# Problems at a Binding Interface: The DUF3617 Domain-Containing Protein of Shewanella

A phenylalanine on a β-strand of this target faces the binder, with greasy, polar and charged neighbours on every side. A binder that settles here has to satisfy all of them at once. The target is a DUF3617 domain-containing protein from Shewanella, and the binder is a two-helix minibinder of 64 residues. Structures and binding effects alike are computed predictions here; nothing has been measured.

Target sequence: MQHSVHKLLLTGLIFTSPLLYAEDYDFTPGLWEITTKSEGTLIKATPEMKQMLEKSGSLKPFTYTKKACIRKFNLFDDANSEDGEKCQKNIQRINATQATFESNCTSIDSTTHTVGEYHLNGKTLTFTQESEVTEESMSIKGTLIGNGKYLGPCK

Starting binder sequence: DIEEEPIRFLRLLIRNFFTIIAFFSSFNDDDDDESLSSLISELDRRLSSLISLFTEYIERRRRQ

Predicted structure:
Amino acid sequence: MQHSVHKLLLTGLIFTSPLLYAEDYDFTPGLWEITTKSEGTLIKATPEMKQMLEKSGSLKPFTYTKKACIRKFNLFDDANSEDGEKCQKNIQRINATQATFESNCTSIDSTTHTVGEYHLNGKTLTFTQESEVTEESMSIKGTLIGNGKYLGPCK
Amino acid sequence: DIEEEPIRFLRLLIRNFFTIIAFFSSFNDDDDDESLSSLISELDRRLSSLISLFTEYIERRRRQ
């Protein structure tokens, strides 16, 4: 009686599974310094309102710098919505060094459309972001242009 | 009435400012927003300046 050989090499031709990659960005976790220049532009406004907004300096450019301990490039994963506002957000990874963002938010009386482009290079980050806020026939466009640099490990 | 259009622009400006705040808020996993206090103060200064101009505009229109 010939013994049945249990499958000696059931998996002899099966290679070990390749590691499933979570695709990461070319981004060094740690302490970063993020600097932006922000400004606003009136797209649709009456002449009187345009003049007053310009006089107030409300849309004038300004620079702002923030230090942050950043563990992962997840800029938009958990951005909060205001009460009564619904947002649909989409981040698209193009490759390890480039991502785009788009969001559309609606509230009772206004809409906000945001697009962004982000370039990552290990210890540097550059980006542009534009938002358009619209109510009826009036709108403001906001822009952020900026960069980040790695300063070292978080404390 | 004569306040409707200025109030609408204030709403637009406030929402534009919130897009800036939301951008910087997305970098923090912590509840520490101390570094945002100077940003919020600058934006509040801009809002106050505009409100002052709108108040003058509305008062002028009411006197006519």

The phenylalanine is F62. Around it lie a methionine-bearing helix (M49, M52, L53), a loop (G57 to K60), strands carrying I34, Y64, K66, I70, F127, M138 and I140, and an acidic patch that includes E85, D109, E135 and E136. In the binder, helix 1 runs from the N-terminus to about S26, a loop rich in aspartate follows, and helix 2 completes the chain. Each round changes the best design so far, and a mutant replaces it only if it is predicted to bind better.

## Round 1: N16H

Problem: Position 16 lies midway along the binder's helix 1. Does N16H compromise recognition of the target?

Solution: No, recognition improves in the prediction, and the mutation is carried forward. N16 packs on the target's I140 alone, whereas H16 reaches both I140 and L59. The likely reason is size: the histidine ring offers more surface to these two greasy residues than the asparagine does. Elsewhere, the binder's D32 gains a salt bridge with K66, while I20 loses its contact with L144.

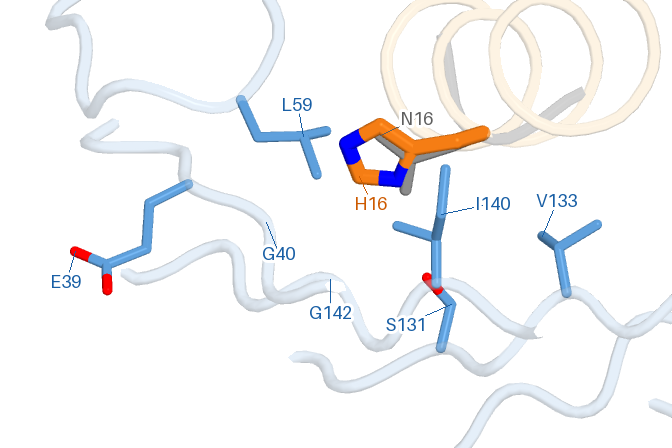
Close-up of N16H, old side chain gray and new one orange, with target residues including L59, V133 and I140 in blue. Here and below, any dashes link polar atoms that lie close in one sampled model; only those that persist from model to model count as bonds in the text.

## Round 2: R15V/L53M/F54T

Problem: R15 is on helix 1; L53 and F54 are neighbours on helix 2. What is the net effect on binding when the best design so far is altered to give the R15V/L53M/F54T variant?

Solution: A net loss in predicted binding, so the variant is dropped. R15 forms a salt bridge with E85 and hydrogen bonds to S107 and S110; V15 keeps only the packing on V133. M53 holds K55 and S56 and adds M52, but T54 gives up M49 and has little hold on M52. The loss probably owes something to valine, which has no charge to offer E85, though the three mutations cannot be separated.

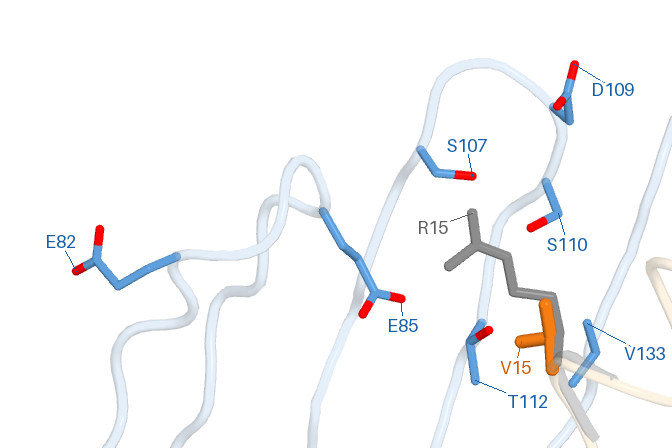
Close-up of R15V with target residues including E85, S107, S110 and V133.

## Round 3: F27Q

Problem: F27 sits in the binder's loop, just past helix 1. Does F27Q favour binding or disfavour it?

Solution: It disfavours it, by prediction, and the best design so far stands. F27 packs on I34, I70 and L75, a greasy trio. Q27 makes only slight contact with I70, F73 and N74. As this is a single mutation, the inference is fairly direct: a polar amide is a poor substitute for an aromatic ring among hydrophobic side chains.

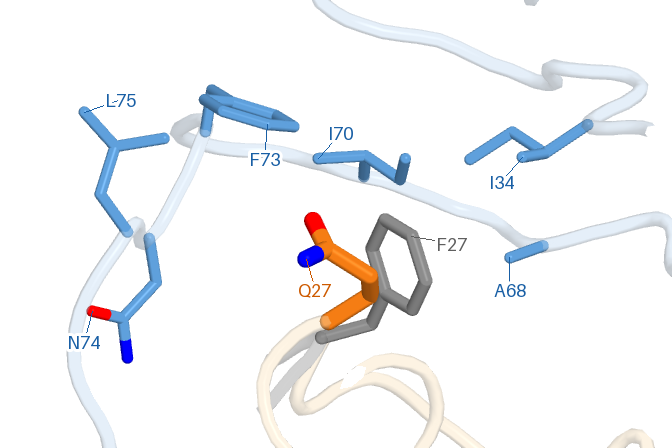
Close-up of F27Q with target residues including I34, I70, F73 and L75.

## Round 4: F18M

Problem: F18 is on helix 1, two residues beyond H16. Does F18M disrupt the binder's association with the target?

Solution: No, association is predicted to be unaffected, and the best design so far is kept. Neither F18 nor M18 makes a steady contact with the target, so one greasy side chain replaces another where little depends on it. L13 loses its contact with I140 and T19 its contact with S131, without visible consequence for the ranking.

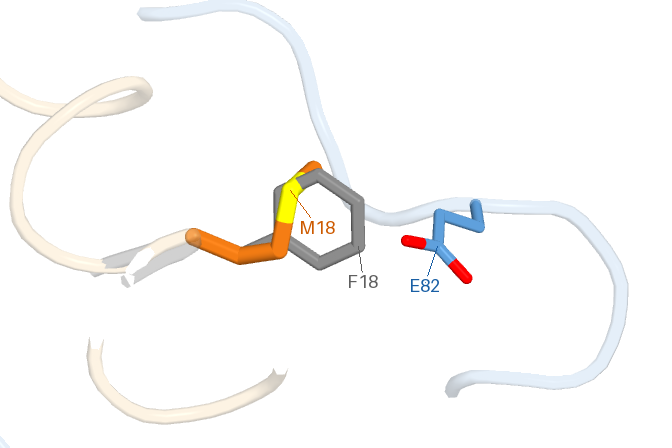
Close-up of F18M with target residue E82.

## Round 5: F23Q/L53V

Problem: F23 is near the end of helix 1, and L53 is on helix 2. What happens to affinity for the target when F23Q/L53V is introduced into the binder?

Solution: Affinity is predicted to rise, and both mutations are carried forward. F23 packs on F127 and L144. Q23 keeps both, adds Q129, and forms a hydrogen bond to Y118. V53 still packs on K55 and S56 and now touches M52 too. A plausible reason is that glutamine suits a spot where polar groups sit among the greasy ones, but the round does not show which mutation matters more.

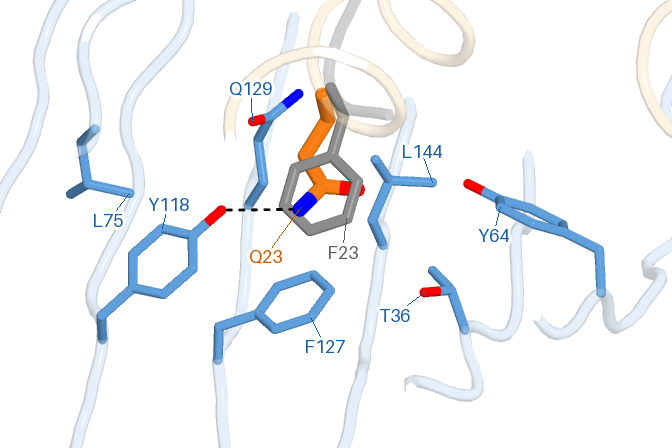
Close-up of F23Q with target residues including Y118, F127, Q129 and L144.

## Round 6: F18Q/F24H

Problem: Both positions are on helix 1. Could I trouble you to assess whether F18Q/F24H turns this binder into a better or a worse binder?

Solution: Neither; it stays comparable in the prediction, and is not carried forward. F18 only grazes A79 and E85, and Q18 only grazes E82. At position 24, histidine repeats what phenylalanine does: it packs on Y64 and K66, while the residue's backbone keeps its hydrogen bond to K66. Both are aromatic, which probably explains the close match.

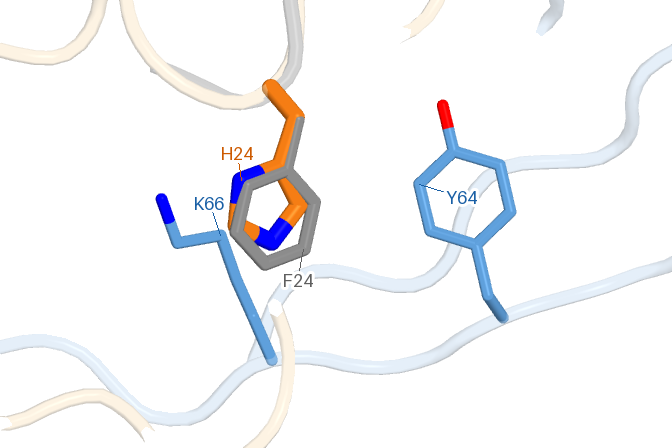
Close-up of F24H with target residues Y64 and K66.

## Round 7: F24N/D29G/V53L

Problem: F24 is on helix 1, D29 in the loop, and V53 on helix 2, where this mutation restores the starting leucine. Does F24N/D29G/V53L compromise recognition of the target?

Solution: Yes, recognition is predicted to be compromised, and the best design so far stays. N24 gains a hydrogen bond to T36 and keeps Y64, but no longer packs on K66. D29 has a salt bridge with K66 and packs on A68; G29 has neither. L53 loses M52. The missing negative charge beside K66 is one likely contributor among three mutations.

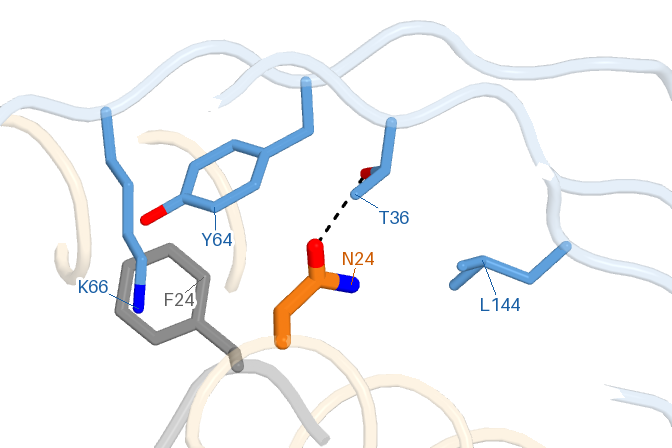
Close-up of F24N with target residues T36, Y64, K66 and L144.

## Round 8: P6M/F9L/F24H

Problem: All three positions are on helix 1, with 6 and 9 near its start. What is the net effect on binding when the best design so far is altered to give the P6M/F9L/F24H variant?

Solution: A net gain in predicted binding, and all three mutations are carried forward. P6 hardly meets M49, while M6 packs on both M49 and M52. L9 keeps L42, M49, L53 and M138 but gives up I140. H24 again matches the contacts of F24. The extra greasy contact from M6 is a reasonable explanation, though the credit cannot be assigned within the trio.

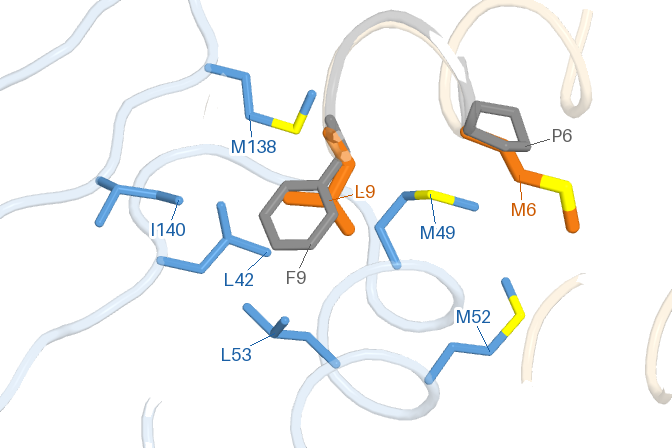
Close-up of P6M and F9L with target residues including L42, M49, M52 and M138.

## Round 9: L12K/D32I

Problem: L12 is on helix 1 and D32 in the loop. Does L12K/D32I favour binding or disfavour it?

Solution: It disfavours it strongly, by prediction, and is rejected. L12 packs on V133, T134, E135, M138, S139 and I140. K12 keeps V133, E135 and M138 and gains a salt bridge with E135, but R11 loses its own salt bridge with that residue. I32 loses the slight contact D32 has with K66 and K67. Most likely, a charged side chain fits badly among greasy neighbours, although D32I may contribute.

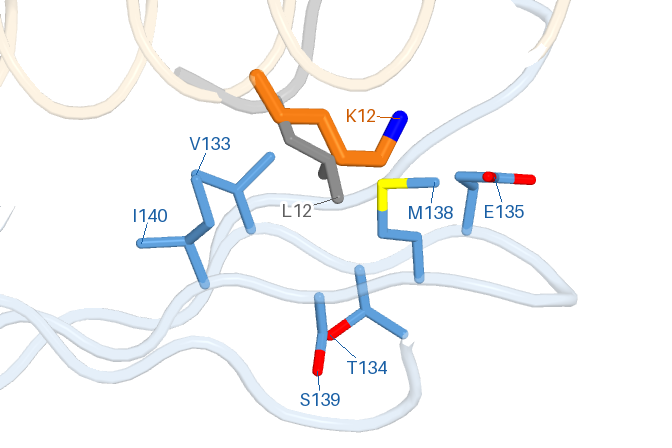
Close-up of L12K with target residues including V133, E135, M138 and I140.

## Round 10: L9F/L13Y

Problem: Both positions are on helix 1, and L9F brings back the starting phenylalanine. Does L9F/L13Y disrupt the binder's association with the target?

Solution: Yes, association is predicted to be disrupted, and the best design so far remains. F9 regains I140 but loses M49. Y13 keeps S58, L59 and I140, and its side chain adds a hydrogen bond to the backbone of S58. On contacts alone this looks like a fair exchange, so they do not explain the loss. Two bulkier rings may simply fit less well here.

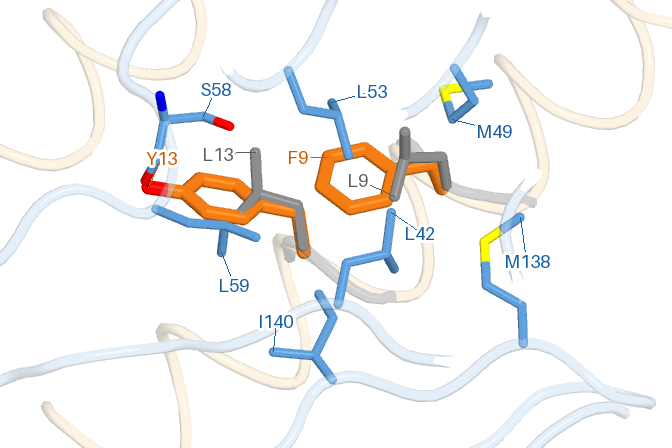
Close-up of L9F and L13Y with target residues including M49, S58, L59 and I140.

## Round 11: R8S/Y57W

Problem: R8 is on helix 1, and Y57 is towards the end of helix 2. What happens to affinity for the target when R8S/Y57W is introduced into the binder?

Solution: Affinity holds steady in the prediction, and the best design so far is unchanged. R8 packs on E135 and E136, whereas S8 scarcely meets E135 and M138. W57 packs on M52 just as Y57 does, one aromatic for another. R11 also gains packing on E135, which may help to cover for the shorter serine.

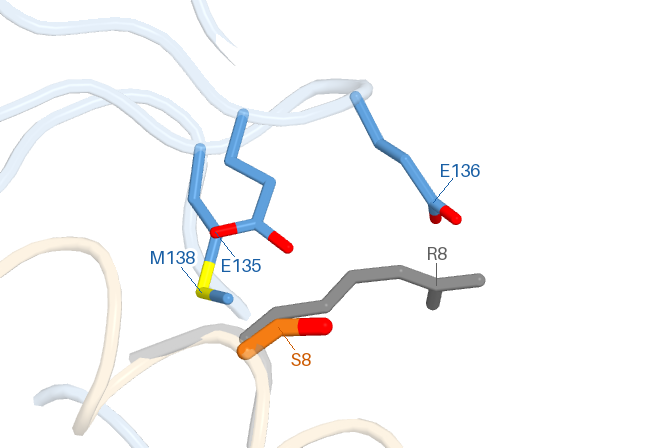
Close-up of R8S with target residues E135, E136 and M138.

## Round 12: F27Y/R60L

Problem: F27 is in the loop and R60 near the end of helix 2. Could I trouble you to assess whether F27Y/R60L turns this binder into a better or a worse binder?

Solution: Neither; the prediction leaves it comparable, and the mutations are set aside. Y27 keeps I34 and I70, gains K66, and gives up Y118 and F127. Tyrosine probably serves because it retains the aromatic ring that glutamine lacks in round 3. R60 sits near the like charge of K55, and L60 removes that clash without a visible benefit.

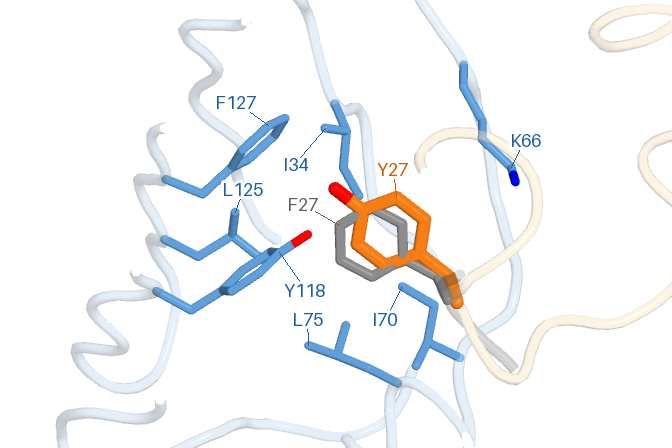
Close-up of F27Y with target residues including I34, K66, I70 and F127.

## Round 13: R11I/A22I/L50S

Problem: R11 and A22 are on helix 1, L50 on helix 2. Does R11I/A22I/L50S compromise recognition of the target?

Solution: Yes, recognition is compromised, according to the prediction, and the variant is dropped. R11 has salt bridges with D109 and E135; I11 has none. S50 swaps packing on L53 and S56 for hydrogen bonds to S56 and S58. Position 22 makes no steady contact either way. Losing a positive charge opposite two acids is a likely cause, but L50S may share the blame.

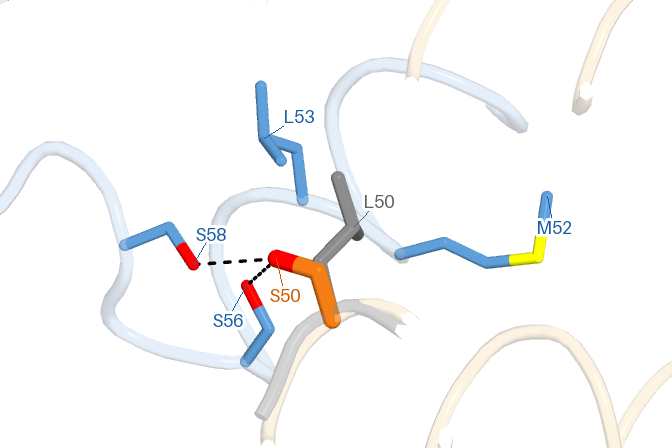
Close-up of L50S with target residues M52, L53, S56 and S58.

## Round 14: T19K

Problem: T19 is on helix 1. What is the net effect on binding when the best design so far is altered to give the T19K variant?

Solution: No net effect is predicted, and threonine stays. T19 packs on S131. K19 leaves it for a salt bridge with D78, a hydrogen bond to T114 and packing on T112. That looks richer, yet the ranking does not move. Perhaps the new charge pair only repays the cost of taking both partners out of water.

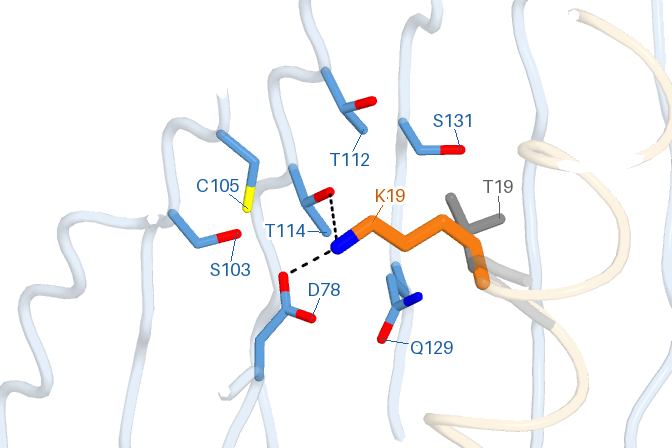
Close-up of T19K with target residues including D78, T112, T114 and S131.

## Round 15: I2A

Problem: I2 is at the very start of helix 1. Does I2A favour binding or disfavour it?

Solution: Neither, it seems, from the prediction, and the best design so far is retained. I2 packs on M49, and the smaller A2 only brushes it. M49 is still covered by other binder residues, including M6 and L9, which may be why the trimmed side chain is not missed.

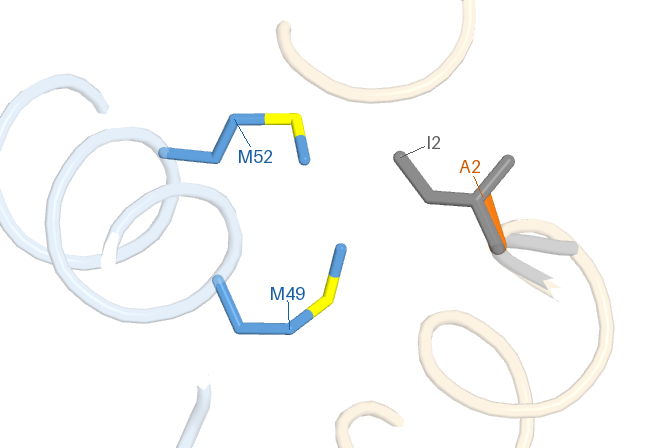
Close-up of I2A with target residues M49 and M52.

## Round 16: D29L/R46I

Problem: D29 is in the loop and R46 in the middle of helix 2. Does D29L/R46I disrupt the binder's association with the target?

Solution: Yes, association is predicted to be disrupted, and both mutations are rejected. The side chain of R46 hydrogen-bonds to the backbone of G57, S58 and K60, and its own backbone bonds to S58; I46 retains only packing on S58. L29 loses the salt bridge with K66 and the contacts with A68 and I70. Isoleucine cannot hydrogen-bond through its side chain, a likely part of the loss, shared to an unknown degree with D29L.

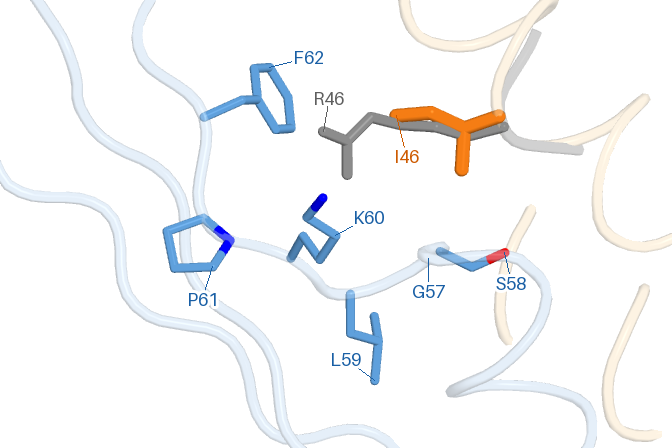
Close-up of R46I with target residues including G57, S58, K60 and F62.

## Round 17: F18L/E42N

Problem: F18 is on helix 1, and E42 is on helix 2. What happens to affinity for the target when F18L/E42N is introduced into the binder?

Solution: Affinity holds steady in the prediction, and nothing is carried forward. F18 touches E82 only lightly, and L18 touches nothing steadily. E42 packs on F62, while the shorter N42 scarcely does. L39 and L43 also pack on F62, which may make the contact from position 42 dispensable.

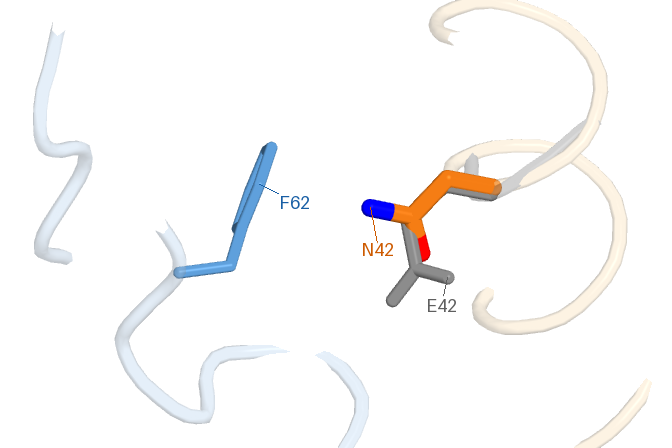
Close-up of E42N with target residue F62.

## Round 18: R8Y/L13K/D30Y

Problem: R8 and L13 are on helix 1, D30 in the loop. Could I trouble you to assess whether R8Y/L13K/D30Y turns this binder into a better or a worse binder?

Solution: A much worse binder, by prediction, so the best design so far stands. Y8 trades E135 for M138. K13 hydrogen-bonds to the backbone of S58 but loses L59 and I140. Y30 still packs on C69 but lacks D30's salt bridge with R71 and backbone pairing with C69. Putting a charge at 13 and removing one at 30 both look costly, but their shares cannot be told apart.

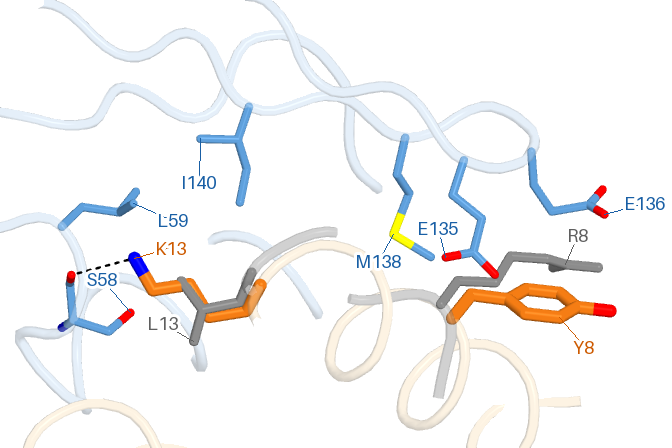
Close-up of R8Y and L13K with target residues including S58, L59, E135 and I140.

## The design that remains

The best design overall is the one reached in round 8. It carries N16H, F23Q, L53V, P6M, F9L and F24H, and is predicted to bind far better than the start.

Final binder sequence: DIEEEMIRLLRLLIRHFFTIIAQHSSFNDDDDDESLSSLISELDRRLSSLISVFTEYIERRRRQ

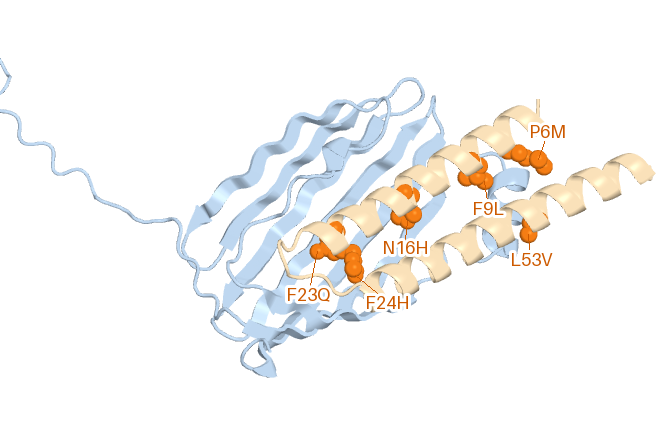
The whole final complex, target pale blue and binder pale orange, with the side chains that differ from the start as orange spheres.

## What this target wants from a binder

The predictions favor a greasy stripe along helix 1. Position 12 wants a hydrophobic side chain against V133, M138 and I140; lysine there accompanies a large loss. Leucine is the safest choice seen at 9 and 13, and methionine at 6 belongs to a successful set. Position 27 needs an aromatic ring near I34 and I70: glutamine alone is worse, while tyrosine, tested with R60L, holds level.

Charge should answer charge. Arginines at 11 and 15 face the acids D109, E135 and E85, and aspartates at 29 and 30 face K66 and R71. Every variant that removes one of these is predicted to be worse, though always in company with other mutations. Arginine at 46, which grips the backbone of the G57 to K60 loop, carries the same caution.

Some positions reward a mixed character. Histidine at 16 improves the prediction by itself. Glutamine at 23 and valine at 53 arrive together in a better design. At 24, histidine and phenylalanine look interchangeable.

Other positions are forgiving. Methionine, glutamine and leucine at 18 all leave the prediction level, as do lysine at 19 and alanine at 2. Serine at 8 and asparagine at 42 are also tolerated in the pairs tested.

The things to avoid, then, are charge within the greasy stripe, greasy replacements for the charged residues that meet opposite charges, and the assumption that a new hydrogen bond or salt bridge must pay for the packing it displaces.